Interviewer: The target is a helicase associated domain protein from Streptomyces, possibly just one domain of it.

Target sequence: QAPPQPAGRAARQKRQLDHGLAAVEAFRAREGHLDIRQRDTVTLDGEEFKVGQWLNNLRKRWDTLPEDHLQAVTAAGLTPLAQPAHPTSP

Starting nanobody, numbered sequentially rather than by an antibody scheme: DVQLQESGGGSVQAGGSLTLSCTASGLTGDILYMGWYRQAPGKERELIATILSGGQTVYKDSVQGRFIITRDNTGDNTKSTVTLQMNRLKPEDTAVYYCNTVLISTAEETWGQGTRVTVSS

Co-folded model of the target and the binder:
Amino acid sequence: QAPPQPAGRAARQKRQLDHGLAAVEAFRAREGHLDIRQRDTVTLDGEEFKVGQWLNNLRKRWDTLPEDHLQAVTAAGLTPLAQPAHPTSP
Amino acid sequence: DVQLQESGGGSVQAGGSLTLSCTASGLTGDILYMGWYRQAPGKERELIATILSGGQTVYKDSVQGRFIITRDNTGDNTKSTVTLQMNRLKPEDTAVYYCNTVLISTAEETWGQGTRVTVSS
């Protein structure tokens, strides 16, 4: 059993995050924006990727993301909720 | 401060190839992505190719299979260089090409000054 278990798990989780972020970038390349709805999909590496479901699941665990994951998703332009601007702004 | 230096633009006949290069310097941490946008006259700037921190590449459909992005971080973690190999160029690839990167820690975008590519029919 060659790989160290904690480093191997952390690396796998980071690769999974990076794969989802690549799907977000694929959506941006196709659509020109990041208004991703739950049912949206993209083609990534010739395969369908359910980017809308991925983002929904990411948002469900947002408050528990490790610091490095939180920084990466924030830098990608993702937010914990699709919040409108405050309605009291004139 | 992160700075981007682009090179490699120019004029080429349809069917030809060009290689663009972009070096980011002054990196103070990991980048999220580094890649290329382009803007043709009268059009909006569009993302065409990018490489993410984990190495995965993303291409716009219109360039998939013709353009190849690669990244070289060899030797110096304050610099990163990406290369865009553009093959089988078409007149519709004529545009100003801009390198772009985002630092993960600050979310700051940095843009190059642009390099012009002209493809004659």

Where is the site?

Designer: On the target's helices, around Asp18 to Arg30 and Gln71 to Ala76, where alanines lie among charged side chains. All structures and binding effects here, however plausible, are predicted rather than measured.

Interviewer: Edits are always to the binder, and the residues they touch are the target's. Each candidate faces the best design so far, the incumbent. Take L32Y, Y33D and S53A. In CDR1, Leu32 touches Ala75 and Ala76, and Tyr33 touches Glu25; CDR2's Ser53 has no steady contact. How should it rank?

Designer: Far below the starting design in predicted binding. No reliable pose emerges. Aspartate may be repelled by the target's Glu25.

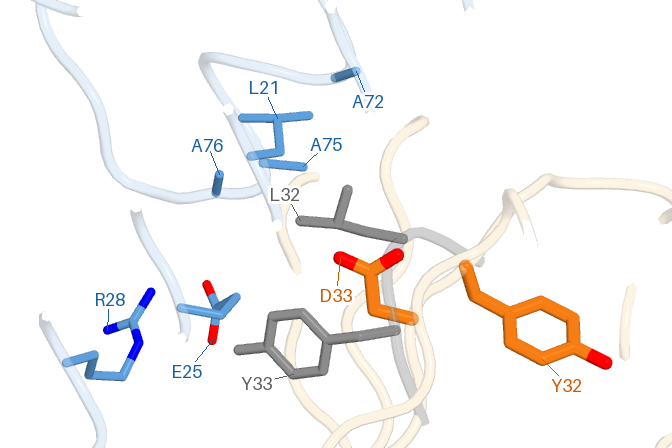
Y33D and L32Y laid onto the earlier pose near target Glu25 and Ala75, with old side chains gray, new ones orange and target residues blue. Each close-up shows one of several predicted models, with close polar atoms joined by dashes; the text follows the consensus of the predictions, so the two can differ.

Interviewer: Categorise T50Y, L52F and S105L. Thr50 grazes Glu25, Leu52 rests on Leu21, Ala22 and Glu25, and CDR3's Ser105 grazes Gln71.

Designer: Strongly affinity-reducing, as modelled. The placement is uncertain; two added rings may crowd the helix.

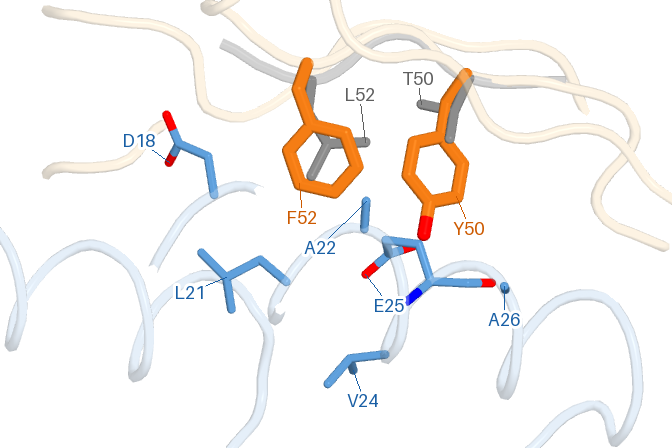
L52F and T50Y laid onto the earlier pose near target Leu21, Ala22 and Glu25.

Interviewer: L32Y, Y33R and I104L revisit the CDR1 contacts with Ala75, Ala76 and Glu25, and change CDR3's Ile104, which touches Gln71 and Ala72. Is stronger binding predicted?

Designer: Yes, and this becomes the incumbent. Tyr32 additionally reaches Leu21, Arg33 forms a salt bridge with Glu25 despite nearby Arg28, and Leu104 keeps the old contacts. The binder's Tyr37 also hydrogen-bonds to Arg28. Wider packing and charge pairing could both contribute.

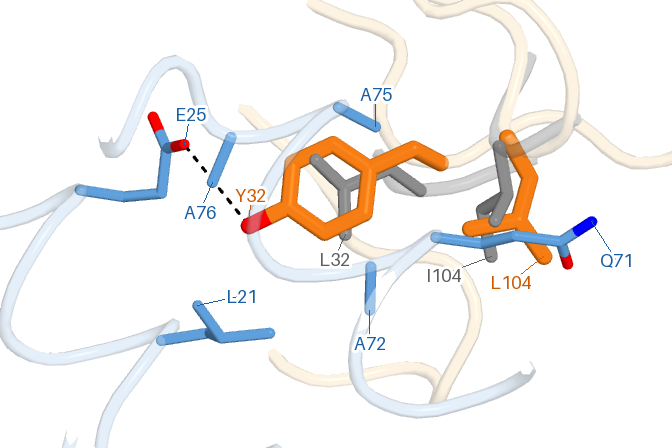
L32Y and I104L near target Leu21, Gln71, Ala72 and Ala75.

Interviewer: What would you expect from Y32H, L52M and L103I? Tyr32 covers Leu21, Ala75 and Ala76; Leu52 covers Leu21, Ala22 and Glu25; Leu103 brushes Ala75.

Designer: Probably stronger binding, so all three carry forward. His32 gives up Leu21 but hydrogen-bonds to Ala72's backbone, Met52 leaves Ala22, and Ile103 stays marginal. The binder's Arg33 bonds to Ala75's backbone, and its Leu47 gains packing on Glu25 and Arg28. The backbone bonds may help anchor CDR1.

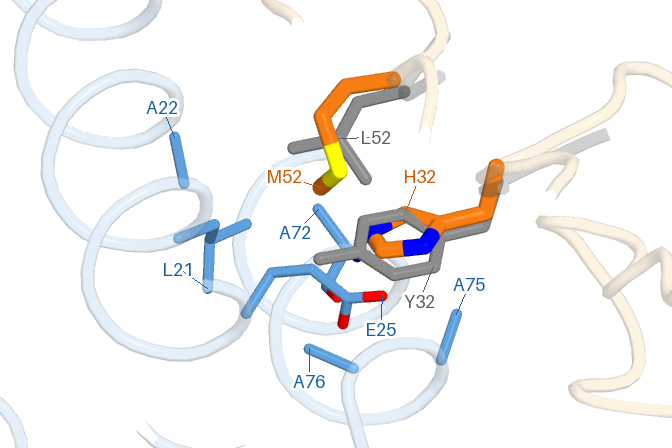
Y32H and L52M near target Leu21, Glu25 and Ala72.

Interviewer: Keep or drop Q56M, V58Y and S105Y? In CDR2, Gln56 touches Ala22 and hydrogen-bonds to Asp45, while Val58 lies on Ala22, Glu25 and Ala26. Ser105 grazes Gln71.

Designer: Drop it; predicted binding suffers badly, with no dependable pose. Methionine cannot replace that hydrogen bond, and tyrosine may overfill valine's space.

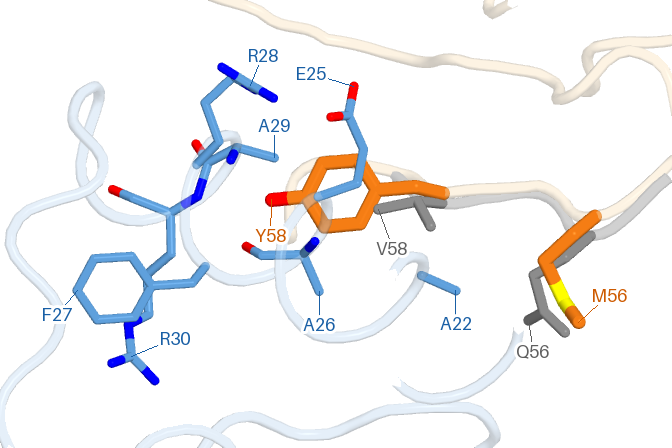
Q56M and V58Y laid onto the earlier pose near target Ala22, Glu25 and Ala26.

Interviewer: Rank H32Y, M52L, Q56N and T57I. His32 bonds to Ala72 and touches Ala75 and Ala76, Met52 touches Leu21 and Glu25, Gln56 meets Ala22 and Asp45, and Thr57 has no steady partner.

Designer: Above the incumbent in the prediction, so it takes over. Tyr32 spans Leu21, Ala72, Ala75 and Ala76. Leu52 touches Ala22 and Glu25, Asn56 bonds to Asp18's backbone, and Ile57 remains uninvolved. Arg33 loses its salt bridge and backbone bond, so neither seems essential; better packing may compensate.

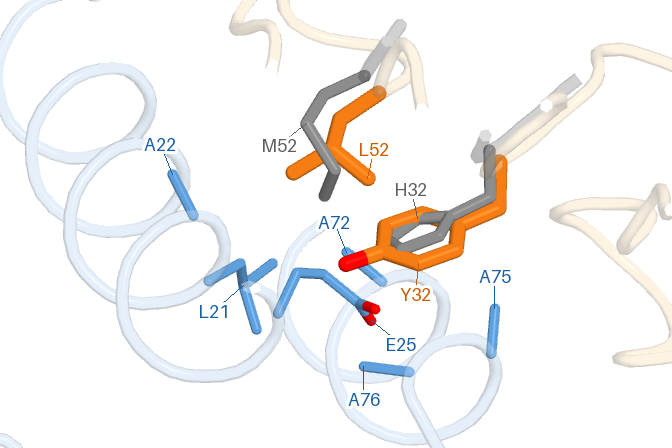
H32Y and M52L near target Leu21, Ala22, Ala72 and Ala75.

Interviewer: Categorise Y32R, I103W and A107G. Tyr32 spans that leucine and alanine patch, Ile103 brushes Ala75, and Ala107 touches Thr74.

Designer: Predicted to be sharply affinity-reducing. No pose is convincing. Arginine may suit the nonpolar patch poorly, though the other edits could share the blame.

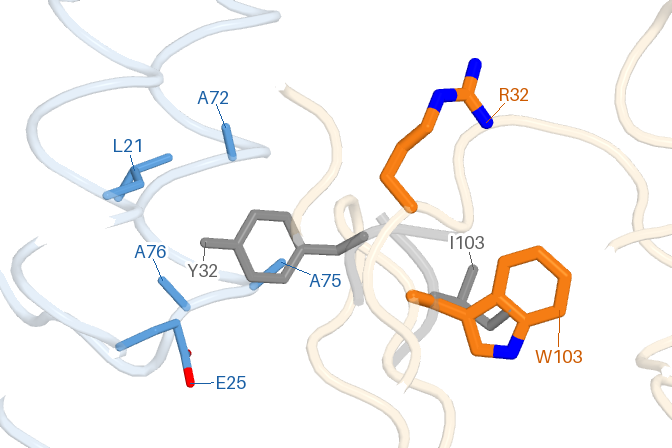
Y32R and I103W near target Leu21, Ala72 and Ala75.

Interviewer: Are L52A, G54M and S105D predicted to strengthen binding? Leu52 touches Ala22 and Glu25; Gly54 grazes Asp18, and Ser105 grazes Gln71.

Designer: No, it appears far weaker. Ala52 loses steady contact, Met54 reaches Asp18, Leu21 and Ala22, and Asp105 stays peripheral. Tyr32 trades Leu21 and Ala72 for Glu25. Methionine's new contacts apparently cannot replace the lost packing.

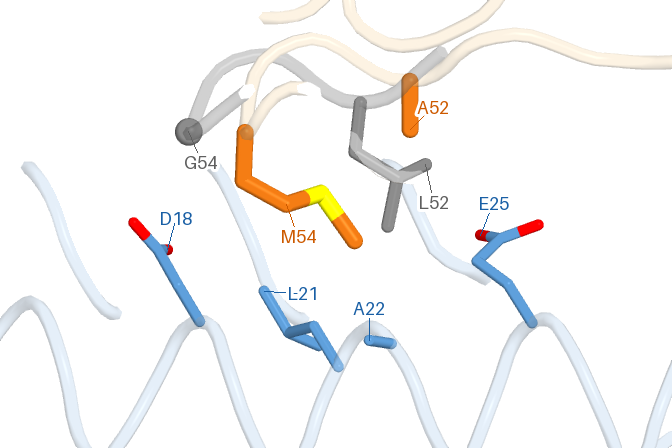
G54M and L52A near target Asp18, Leu21 and Ala22.

Interviewer: What might R33Y, N56W, L104T and S105T do? Arg33 sits near the like-charged Arg28, Asn56 meets Asp18 and Ala22, Leu104 touches Gln71 and Ala72, and Ser105 grazes Gln71.

Designer: Probably weaken binding. Tyr33 rests on Glu25, and Trp56 spreads over Asp18, His19, Ala22 and Leu44 without the backbone bond. Thr105 stays marginal. Thr104 and Tyr32 both lack contact with Ala72, which may outweigh tryptophan's extra coverage.

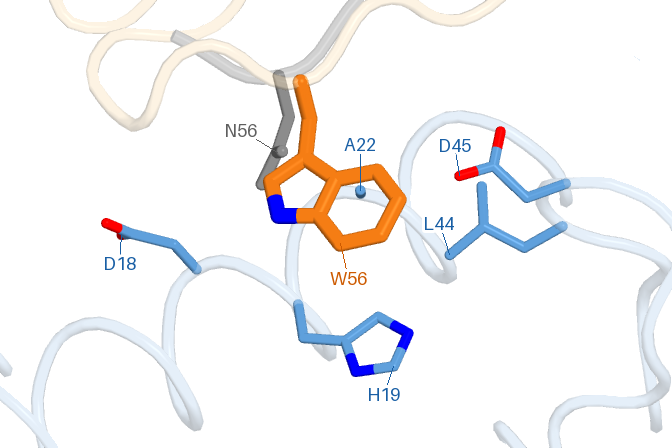
N56W near target Asp18, His19, Ala22 and Leu44.

Interviewer: Keep or drop Y32R, L52Y, V102T and L104V? Tyr32 covers the nonpolar patch, Leu52 touches Ala22 and Glu25, Val102 touches Ala75, and Leu104 touches Gln71 and Ala72.

Designer: Drop it; modelled binding falls steeply, and the pose shifts. Arg32 pairs with Asp18, and Tyr52 hydrogen-bonds to Glu25 and Leu21's backbone. But Thr102 and Val104 leave their partners, and the binder's Asn56 and Lys60 lose backbone bonds. The new polar contacts seem a poor exchange for the Ala72 to Ala76 surface.

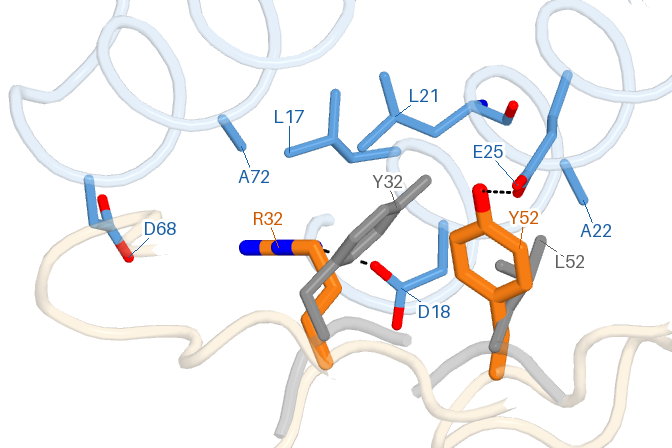
Y32R and L52Y near target Asp18, Leu21 and Glu25, with the old binder laid onto the new pose.

Interviewer: Rank V102I, L104N and A107M, all in CDR3. The old residues touch Ala75, Gln71 with Ala72, and Thr74, respectively.

Designer: Far below the incumbent, as computed. Ile102 and Met107 keep their partners, but Asn104 only skims the helix, and the binder's Leu47 leaves Arg28. Losing leucine's nonpolar packing may contribute.

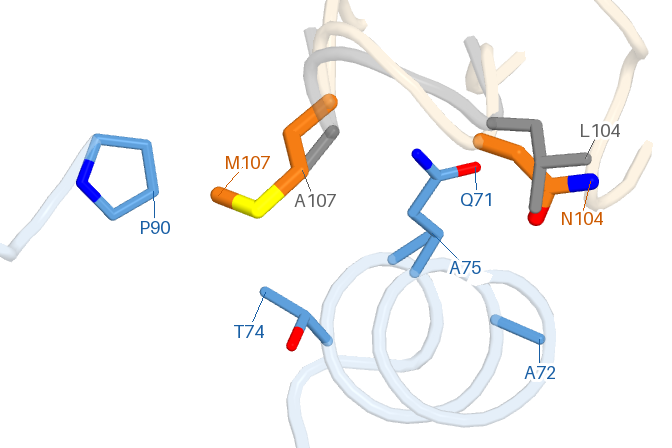
L104N and A107M near target Gln71, Ala72 and Thr74.

Interviewer: Categorise G54P, L104Q and A107L. Gly54 grazes Asp18, Leu104 touches Gln71 and Ala72, and Ala107 touches Thr74.

Designer: Markedly affinity-reducing in the model. Pro54 meets Asp18, Gln104 keeps both partners, and Leu107 adds Ala75. Asn56 loses its backbone bond, perhaps because proline constrains the loop, but contacts hardly explain so large a fall.

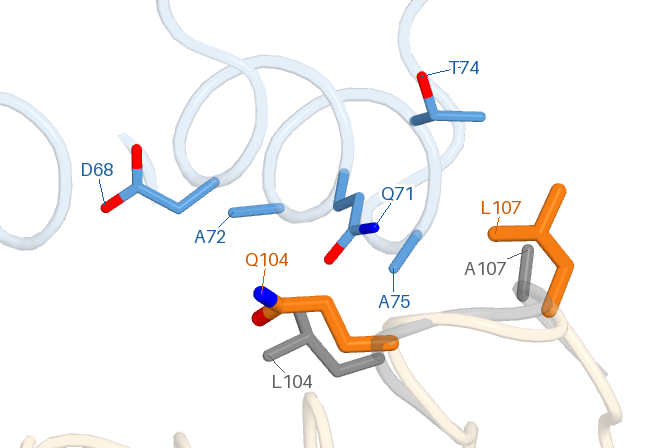
L104Q and A107L near target Gln71, Ala72, Thr74 and Ala75.

Interviewer: Is stronger binding predicted with Y32K, N56L and V58E? Tyr32 covers the nonpolar patch, Asn56 bonds to Asp18, and Val58 lies on Ala22, Glu25 and Ala26.

Designer: No, it appears much weaker, and no pose is trustworthy. Charges facing alanines are probably costly, especially glutamate beside the target's Glu25.

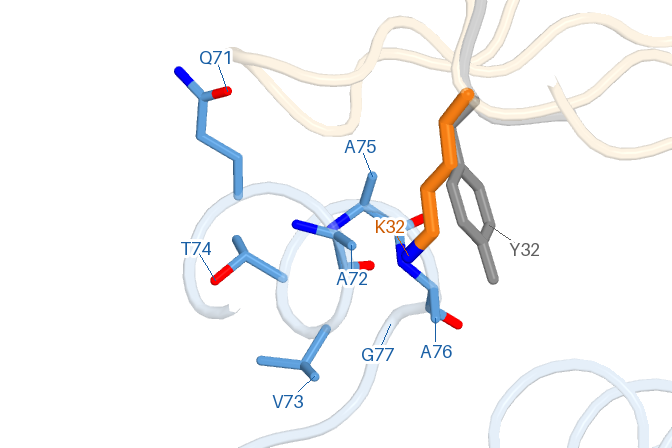
Y32K laid onto the earlier pose near target Ala72, Ala75 and Ala76.

Interviewer: What do you expect from Y32R, L52G and V102A? Tyr32 and Val102 share Ala75, while Leu52 touches Ala22 and Glu25.

Designer: Probably far weaker binding. The model finds no settled placement, plausibly because nonpolar packing is stripped from both helices at once.

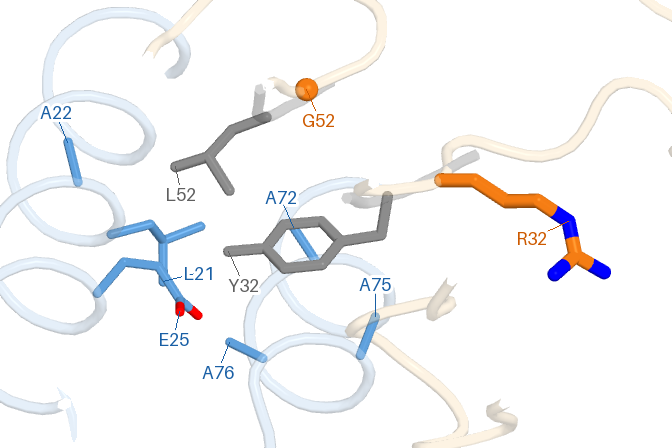
Y32R and L52G laid onto the earlier pose near target Leu21, Ala22 and Ala75.

Interviewer: Keep or drop V102W, L104G and S105T? Val102 touches Ala75, Leu104 touches Gln71 and Ala72, and Ser105 grazes Gln71.

Designer: Drop it; predicted binding suffers greatly. In a different pose, Trp102 lies against Arg28, while Gly104 and Thr105 make no steady contact. Adding bulk while removing leucine may spoil CDR3's fit.

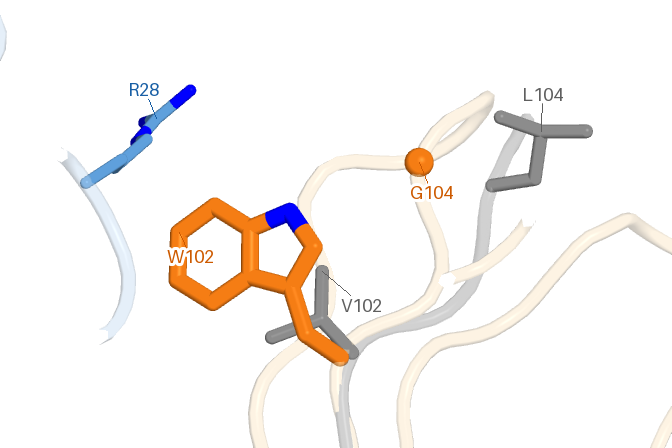
L104G and V102W with target Arg28, the old binder laid onto the new pose.

Interviewer: Rank Y32I, V58N and L104I. Tyr32 covers the nonpolar patch, Val58 lies on Ala22, Glu25 and Ala26, and Leu104 touches Gln71 and Ala72.

Designer: Far below the incumbent by prediction, without a credible pose. Ile104 made those contacts in the starting design, so I suspect the lost ring at 32 or the polar residue at 58.

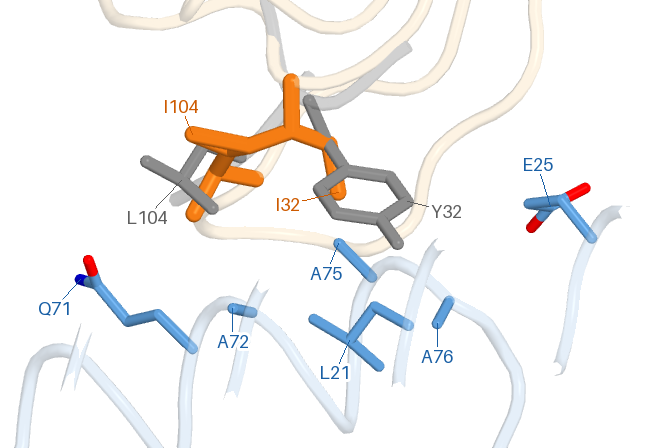
Y32I and L104I laid onto the earlier pose near target Leu21, Gln71 and Ala72.

Interviewer: Categorise T50A, L52H, N56F and V58A. Thr50 grazes Glu25, Leu52 and Val58 both touch Ala22 and Glu25, Val58 also touches Ala26, and Asn56 bonds to Asp18.

Designer: Heavily affinity-reducing, as predicted. Ala50 makes no steady contact, His52 leaves Glu25, and Ala58 leaves Ala22. Phe56 spreads from Arg15 to Ala22 without the backbone bond, and the binder's Lys60 releases Ala29. Arg33 regains its salt bridge, which apparently cannot offset these losses.

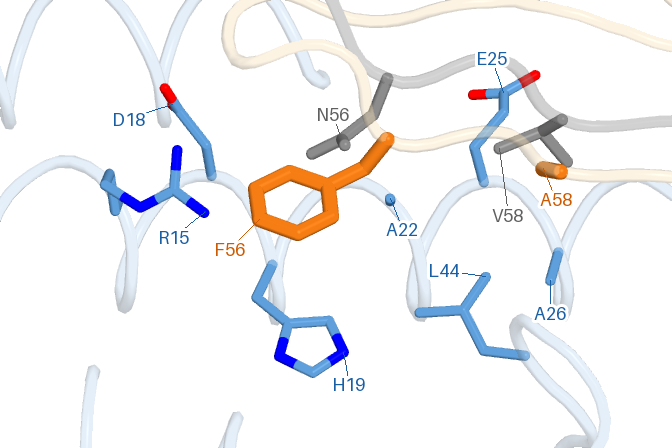
N56F and V58A near target Asp18, His19, Ala22 and Ala26.

Interviewer: Which design comes out best overall?

Designer: The incumbent carrying L32Y, Y33R, Q56N, T57I, L103I and I104L. Its modelled interface is confident, and its predicted binding is far better than the start's.

Final sequence: DVQLQESGGGSVQAGGSLTLSCTASGLTGDIYRMGWYRQAPGKERELIATILSGGNIVYKDSVQGRFIITRDNTGDNTKSTVTLQMNRLKPEDTAVYYCNTVILSTAEETWGQGTRVTVSS

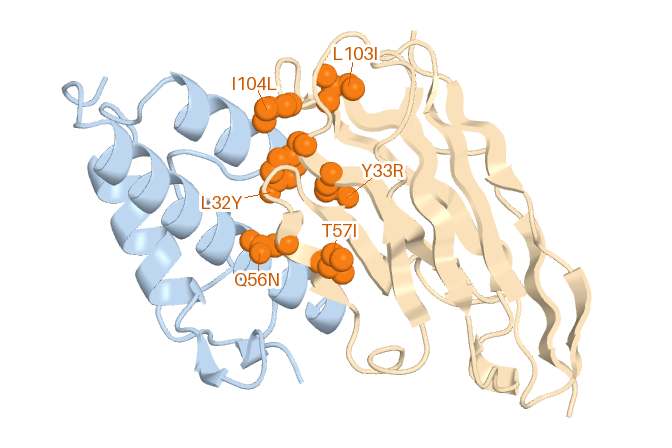
The whole final complex, target pale blue and binder pale orange, with side chains that differ from the start as orange spheres.

Interviewer: What does this target want from a binder?

Designer: The predictions favor nonpolar packing across both helices. That means a ring at binder position 32, with tyrosine spanning the target's Leu21, Ala72, Ala75 and Ala76. Medium aliphatic side chains suit 52 and 58 over Ala22 and Glu25, 102 on Ala75, and 104 on Gln71 and Ala72, with a small alanine at 107 beside Thr74.

At the edges, they favor Asn56 and framework Lys60 bonding to the target's backbone at Asp18 and Ala29, with framework Leu47 against Arg28 and Ala29. Arg33 is tolerated without its salt bridge.

They disfavor charge at 32 or 58, aspartate at 33, rings at 52, 56 or 58, and small or polar replacements at 52, 102 or 104. Because edits always came in groups, each preference remains an inference.